# Side-chain changes in a minibinder against a Halomicrobium thioredoxin

The target was a thioredoxin family protein from Halomicrobium, or possibly one domain of it.

Target sequence: MSVTLKDFYADWCGPCKTQDPILEELEEDWPDVDFEKVDVDEEQDVANEYQVRSLPTLVVENDDGVVERFVGVTQRDDLEEALQTAEA

Starting binder sequence: DYLNIPLSEKEEKIYFRFRIIMSNMVRYANDPKFYESQWRAFLDKLEEYSGEVPGERLEAIIMRALILVAQQ

This is the structural model for those sequences.
């Protein structure tokens, strides 16, 4: 399974800045996962497609589609559980 | 009806940003640091866009965003 974690963010989103180091540390331990950052100011059409209404929004997906969606600052343990599910 | 006003491409981008900022203000209402960051973003965008669109248009955009956020 190809696994992607999409991080929907904006530069004016303070909570996103709290999320960033969590994702940076997670990425170090999950090198086979594609960590994709989506700037909603530049890609509003993508944000609308994923029905993003709050930031940050994190979407874990694989070849079969969306596995799990998180709205708000999300801790490492919840993200890792979703990544393990997406690889299975 | 604020939900049905026609918006230009520029105004749609402005509407999107206010919608997200206001949704964040609701989501983080019990987190003073995050709430303040989103309230400050709201004020900064309001000041910026006041020079780019007529005040009546900006007011309509903000009210449309508020109505939709209140419905979620």

All structures and binding outcomes here were computed predictions, and none was tested by experiment.

## The rim near the target's Val71

The first mutation, P32E, replaced a proline in the binder's helix 2 that had no lasting contact with the target. The mutant was predicted to bind about as well as the starting sequence, which remained the working design. The glutamate also stayed clear of the target, probably explaining the tolerance.

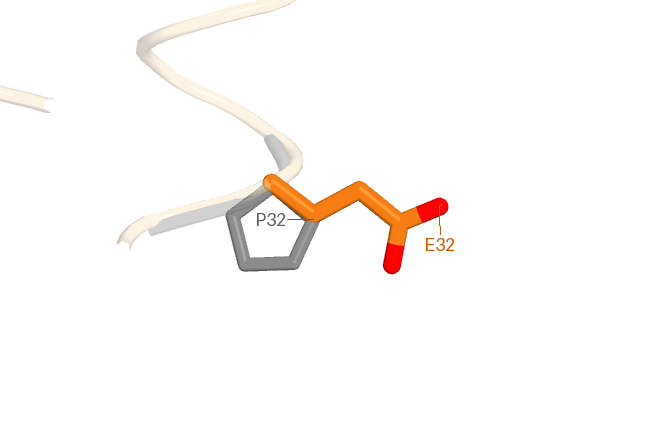
P32E, with no target residue near enough to draw; close-ups show old side chains in gray, new ones in orange and target residues in blue. Dashes in these pictures mark polar contacts in a single prediction; the text follows the consensus of the predictions, so the two can differ.

R27V removed a helix 1 arginine that lay against the target's Val71 and hydrogen-bonded to its backbone. Predicted engagement was preserved, and the working design stood. Valine only grazed the target's Ser54, while the binder's Ser23 and Asn24 settled against that serine. The Val71 contact seemed dispensable.

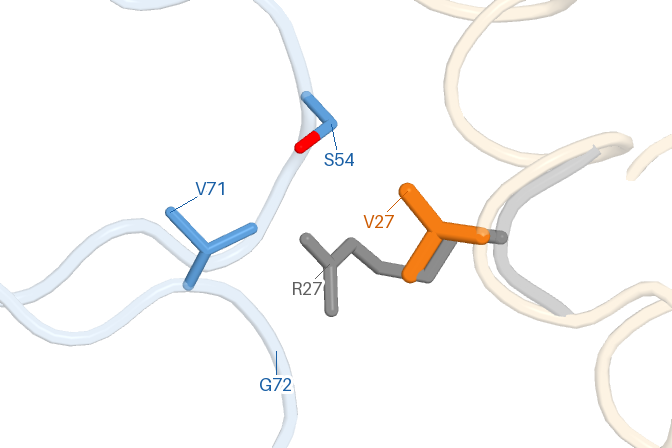
R27V beside the target's Ser54, Val71 and Gly72.

K13H, I21W and R27Y changed helix 1 residues that touched the target's Gln44, Trp12 and Val71, respectively. The modelled grip was far looser. Each replacement kept its partner, but the binder's Ser23 lost its hydrogen bond to the backbone of target Arg53, and the binder's Phe34 left target Thr18 and Val73. Added bulk may have shifted the binder, though no single mutation could be blamed.

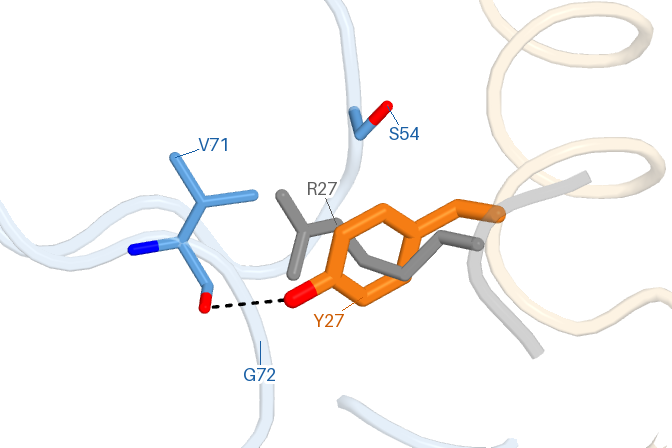
R27Y with the target's Ser54, Val71 and Gly72.

## The target's Leu55 and its flanks

N24V replaced a helix 1 asparagine that rested against the target's Leu55 and hydrogen-bonded to its backbone. It yielded a looser binder in the prediction. Valine touched target Trp12, Pro15, Ser54 and Leu55, but its side chain could not hydrogen-bond, and the binder's Tyr28 also lost its bond to Leu55. Nonpolar contact apparently could not make up for leaving that backbone unpaired.

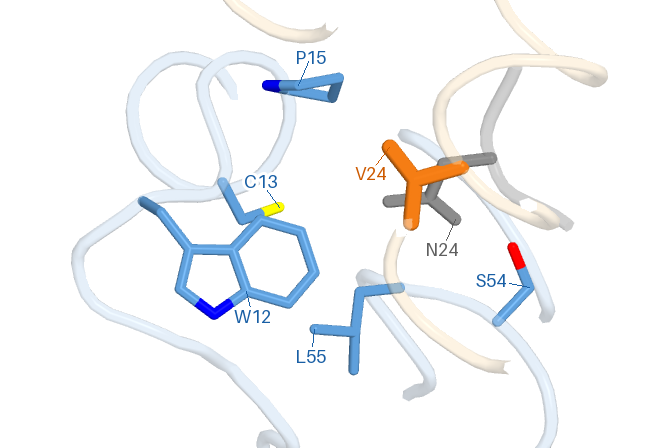
N24V among the target's Trp12, Pro15, Ser54 and Leu55.

The next mutant combined F16Y, Y28I and S37A. In helix 1, Phe16 had covered target Val40, Gln44, Ala47 and Asn48, while Tyr28 had leaned on target Pro15 and bonded to the Leu55 backbone. Ser37, in helix 2, had brushed target Gly14 and Pro15. Predicted binding was far worse. No reliable arrangement of the complex emerged, so new contacts could not be read; disturbing both aromatic residues together was a plausible cause.

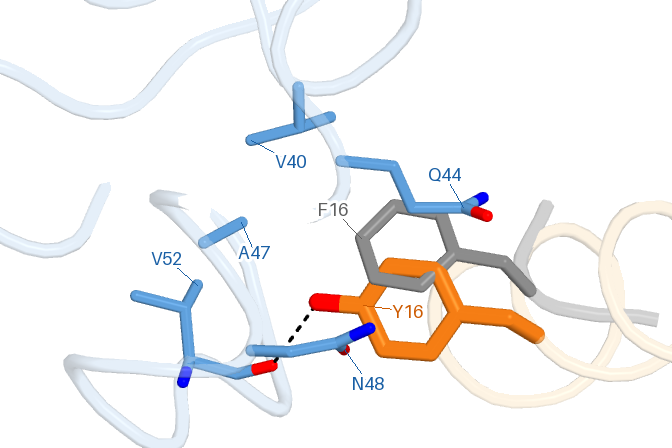
F16Y with the target's Val40, Gln44, Ala47 and Asn48.

K13L, N24L and Q72D altered the lysine beside target Gln44, the asparagine bonded to target Leu55, and the terminal glutamine, which skimmed target Arg53. Expected affinity fell sharply. Positions 13 and 72 kept similar contacts, but the leucine at 24 made only glancing ones, and the binder's Tyr28 again lost its backbone bond. The resemblance to N24V implicated position 24 without isolating it.

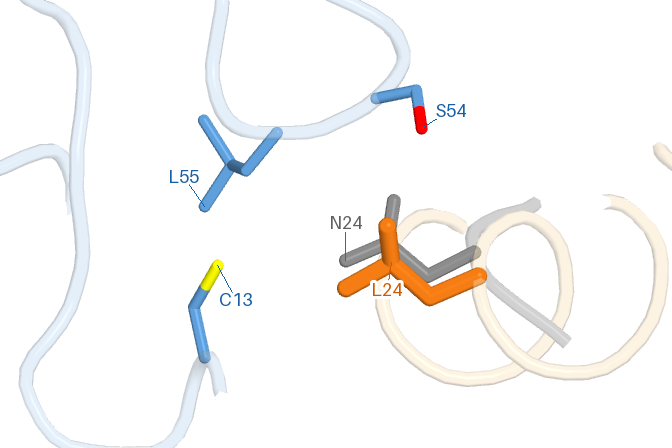
N24L near the target's Cys13, Ser54 and Leu55.

R19N shortened a helix 1 arginine that hydrogen-bonded to the target's Asn48. This mutant was predicted to bind less avidly than the working design. Asparagine lost the bond and scarcely reached target Arg53, suggesting that a polar side chain here also needed length.

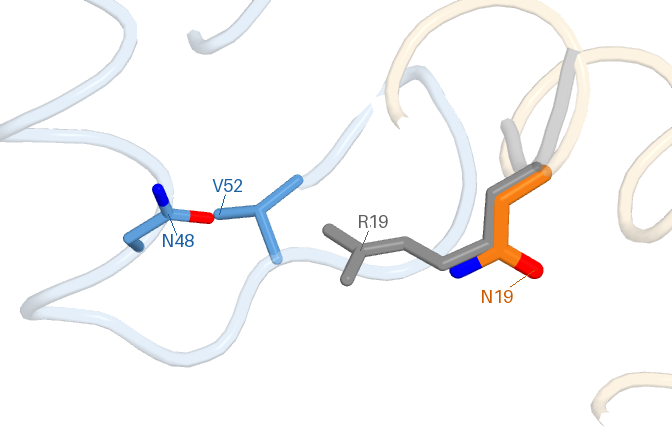
R19N near the target's Asn48 and Val52.

F16Q, R27W and Y28Q replaced the binder's phenylalanine over target Val40 to Asn48, its arginine at target Val71, and its tyrosine at target Pro15 and Leu55. Predicted engagement was severely impaired, and the binder found no dependable placement. As in the earlier mutant that changed positions 16 and 28 together, their separate effects could not be distinguished.

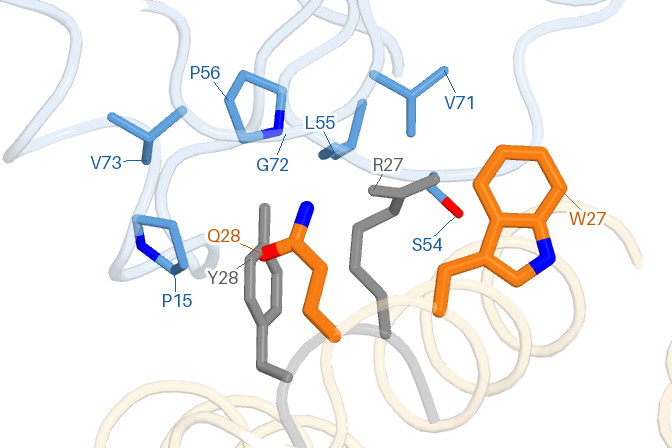
Y28Q and R27W near the target's Pro15, Leu55 and Val71.

N24W and K45W put tryptophans in place of the asparagine bonded to target Leu55 and a helix 2 lysine lying against target Trp12. The computed grip was looser. The binder's Trp24 kept the backbone bond and touched target Trp12, Cys13 and Pro15, but its Trp45 made no stable contact, and its Arg17 lost a salt bridge to target Asp41. Keeping the Leu55 bond was evidently not enough.

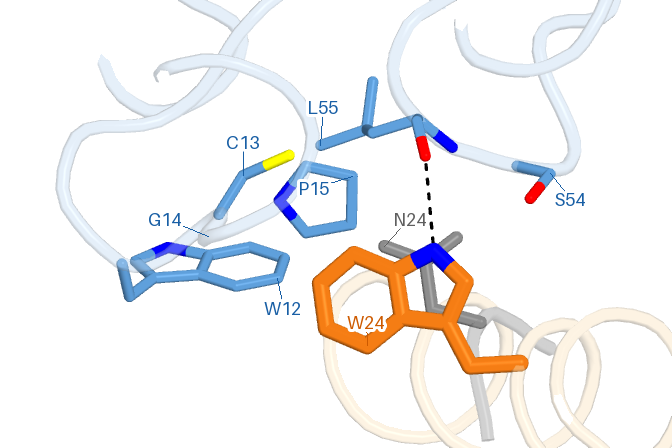
N24W among the target's Trp12, Cys13, Pro15 and Leu55.

I21T and Y28L changed the isoleucine against target Trp12 and the tyrosine at target Pro15 and Leu55. Together they yielded a far looser predicted binder. Threonine hardly met Trp12, while leucine retained Pro15 but had no hydroxyl to offer the Leu55 backbone. Either loss could have mattered, and the starting sequence remained the working design.

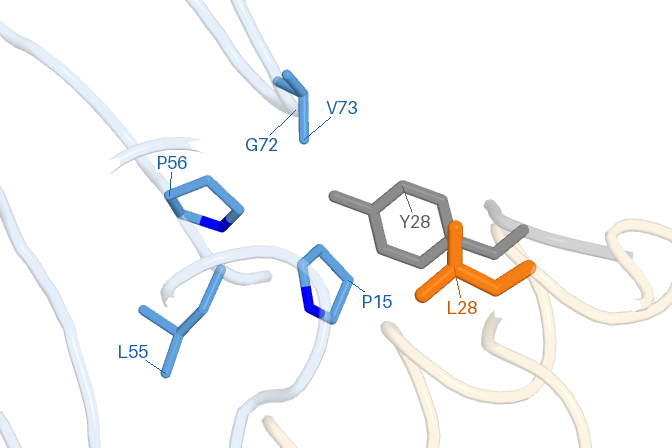
Y28L near the target's Pro15, Leu55 and Val73.

## The surface around the target's Val40 and Gln44

R17I replaced the helix 1 arginine that lay against target Trp12 and Asp41 and formed a salt bridge with the latter. It made the binder bind better in the prediction and entered the working design. Isoleucine touched target Trp12, Val40 and Asp41, while the binder's Lys45 took over the salt bridge and its Ala41 met Trp12. A compact nonpolar side chain probably suited this partly hydrophobic patch, especially with the aspartate still paired.

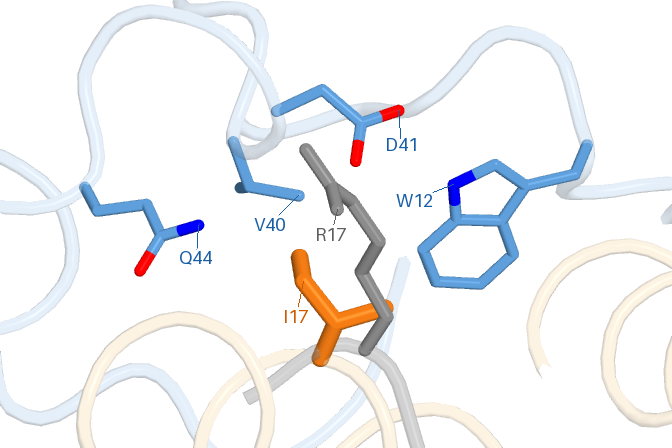
R17I with the target's Trp12, Val40, Asp41 and Gln44.

F16A, N24T and F34I came next. The binder's Phe16 now touched target Gln44, Ala47 and Asn48, and its Asn24 bonded to target Ser54 and Leu55. Phe34, in helix 2, spanned target Gly14, Pro15, Thr18 and Val73. Expected affinity decreased greatly. Alanine only brushed Asn48, threonine kept the Leu55 bond alone, and isoleucine retained just Pro15. The interface had probably been thinned in too many places.

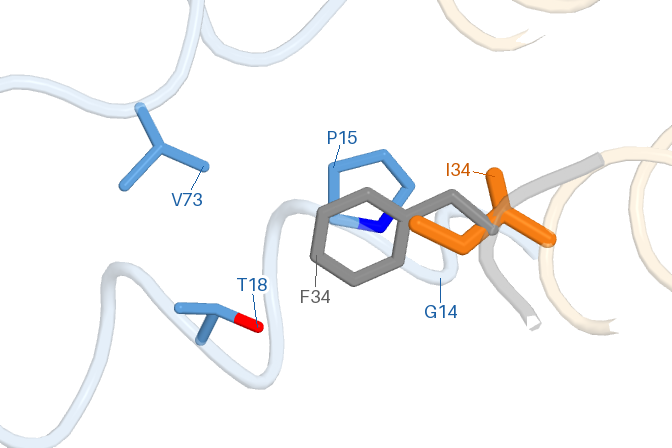
F34I near the target's Gly14, Pro15, Thr18 and Val73.

F16I, F18L and N30G changed the phenylalanine at target Gln44, Ala47 and Asn48, along with a helix 1 phenylalanine and a loop asparagine that had no sustained target contact. The mutant was predicted to bind more avidly, and all three mutations joined the working design. The binder's Ile16 kept Gln44 and Asn48, its Leu18 and Gly30 stayed off the target, and its Gln72 came against target Arg53. Other contacts were lost, including that of binder Ile17 with target Trp12, so the gain had no clear explanation. Position 16 did not, however, need a ring.

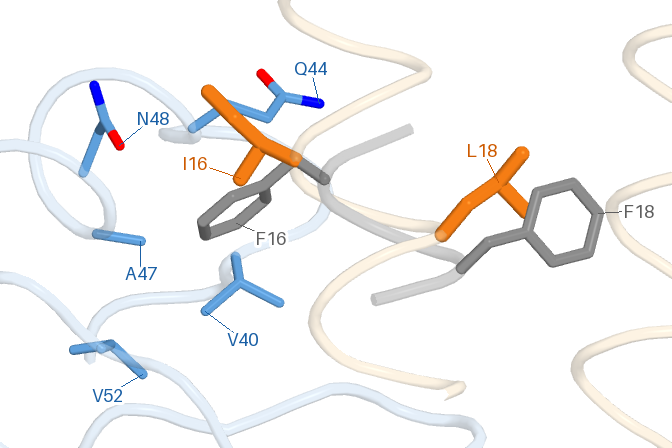
F16I and F18L, with the target's Val40, Gln44, Ala47 and Asn48.

## The target's Pro15 patch and the periphery

S23K and Y28V replaced a helix 1 serine, which touched target Ser54 and bonded to the Arg53 backbone, and the tyrosine at target Pro15 and Leu55. Modelled engagement was heavily impaired. Lysine lay along Arg53 and Ser54 without the hydrogen bond, and valine barely reached Pro15. The binder's Arg27 picked up a bond to the Leu55 backbone, but this apparently did not compensate.

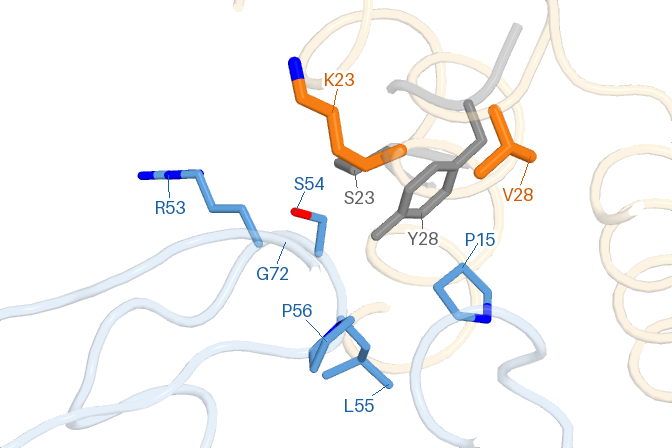
S23K and Y28V near the target's Pro15, Arg53, Ser54 and Leu55.

E47K reversed the charge of a helix 2 residue with no regular target contact. The predicted grip was about the same, so the mutation was not retained. Lysine likewise remained outside the interface, where charge seemed to matter little.

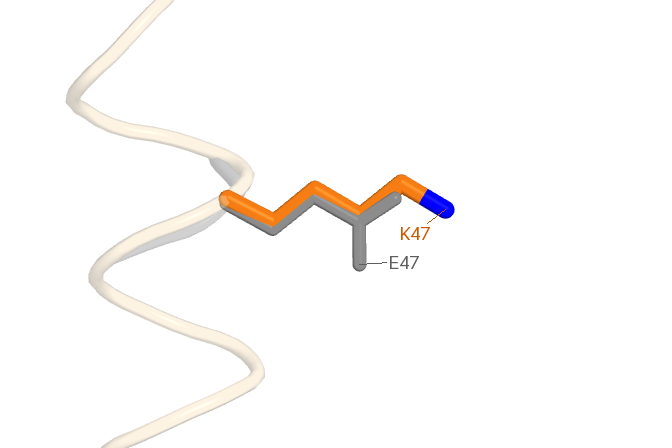
E47K, with no target residue close enough to draw.

E56D shortened a helix 3 glutamate that also lay apart from the target. It yielded a binder predicted to be roughly equivalent to the working design, which was kept. Aspartate preserved the charge and made no new contact.

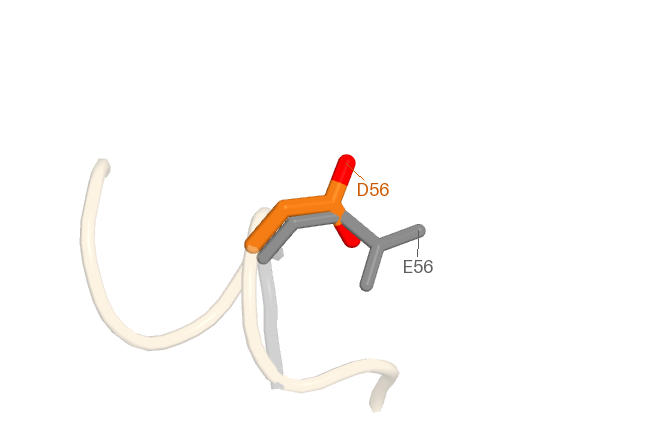
E56D, with no target residue within drawing range.

Y15L in helix 1 and K33E in helix 2 changed residues that made no persistent contact with the target. They improved predicted binding and were both carried forward. Neither new side chain engaged the target, but the binder's Asn24 and Arg27 gained hydrogen bonds to target Ser54, and its Arg19 traded a bond to the backbone of target Val52 for contact with Arg53. The effect was presumably indirect and could not be assigned to either mutation.

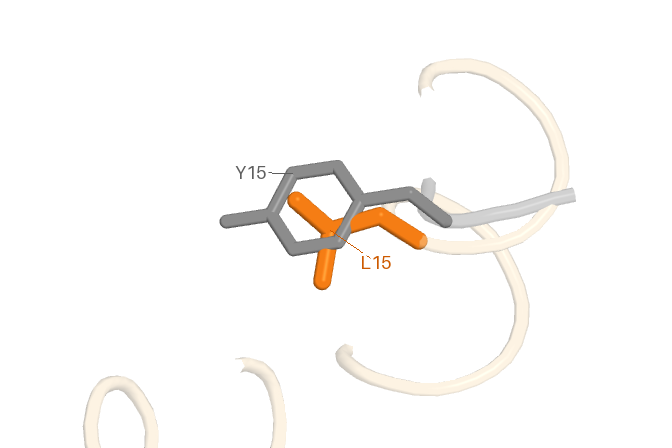
Y15L, with no target residue nearby to draw.

R27N, F34E and K45Y replaced the arginine at target Ser54 and Val71, the phenylalanine over target Gly14 and Pro15, and the lysine that touched target Trp12 and paired with Asp41. Expected affinity dropped steeply, and the working design stood. Asparagine kept only the Ser54 bond, glutamate bonded to the Gly14 backbone beside Pro15, and tyrosine hydrogen-bonded to Asp41 without touching Trp12. These polar contacts probably could not replace the salt bridge and nonpolar cover.

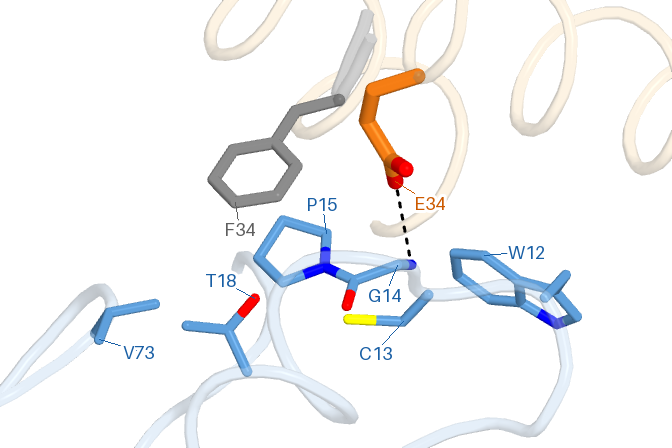
F34E near the target's Trp12, Gly14 and Pro15.

## The assembled interface

The best design carried Y15L, F16I, R17I, F18L, N30G and K33E. It was predicted to bind far better than the starting sequence, with a confidently modelled interface.

Final binder sequence: DYLNIPLSEKEEKILIILRIIMSNMVRYAGDPEFYESQWRAFLDKLEEYSGEVPGERLEAIIMRALILVAQQ

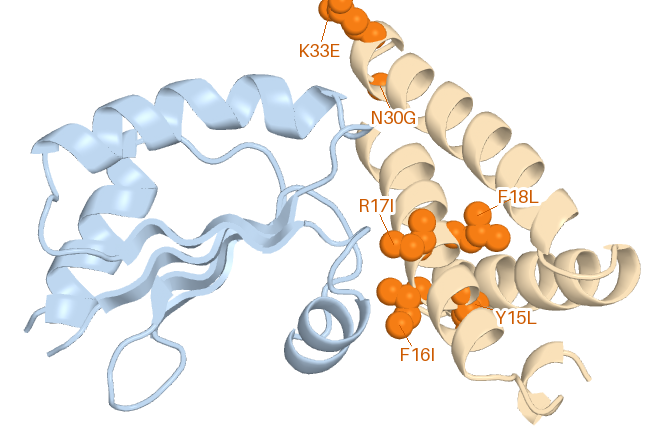
The final complex, with the target pale blue, the binder pale orange and side chains that differ from the start as orange spheres.

The predictions favored a binder that satisfied the exposed backbone of target Arg53 and Leu55, using Ser23, Asn24 and Tyr28. Every mutant lacking the asparagine or tyrosine fared worse, although the tyrosine was never changed alone. They also favored nonpolar cover on either side: binder Ile16, Ile17 and Ile20 across the target's Val40 to Asn48 surface, Ile21 and Ala41 against target Trp12, and Phe34 with Tyr28 over target Pro15. Long, charged side chains were favored at binder position 19 and, less certainly, at 45, where lysine paired with target Asp41.

Binder position 27 tolerated valine, and positions 32, 47 and 56 accepted the changes tried without benefit. The changes to avoid, according to the predictions, were a nonpolar residue at 24, a shortened side chain at 19, and combinations that removed the rings at 28 or 34 or added bulky aromatics beside the target's Trp12.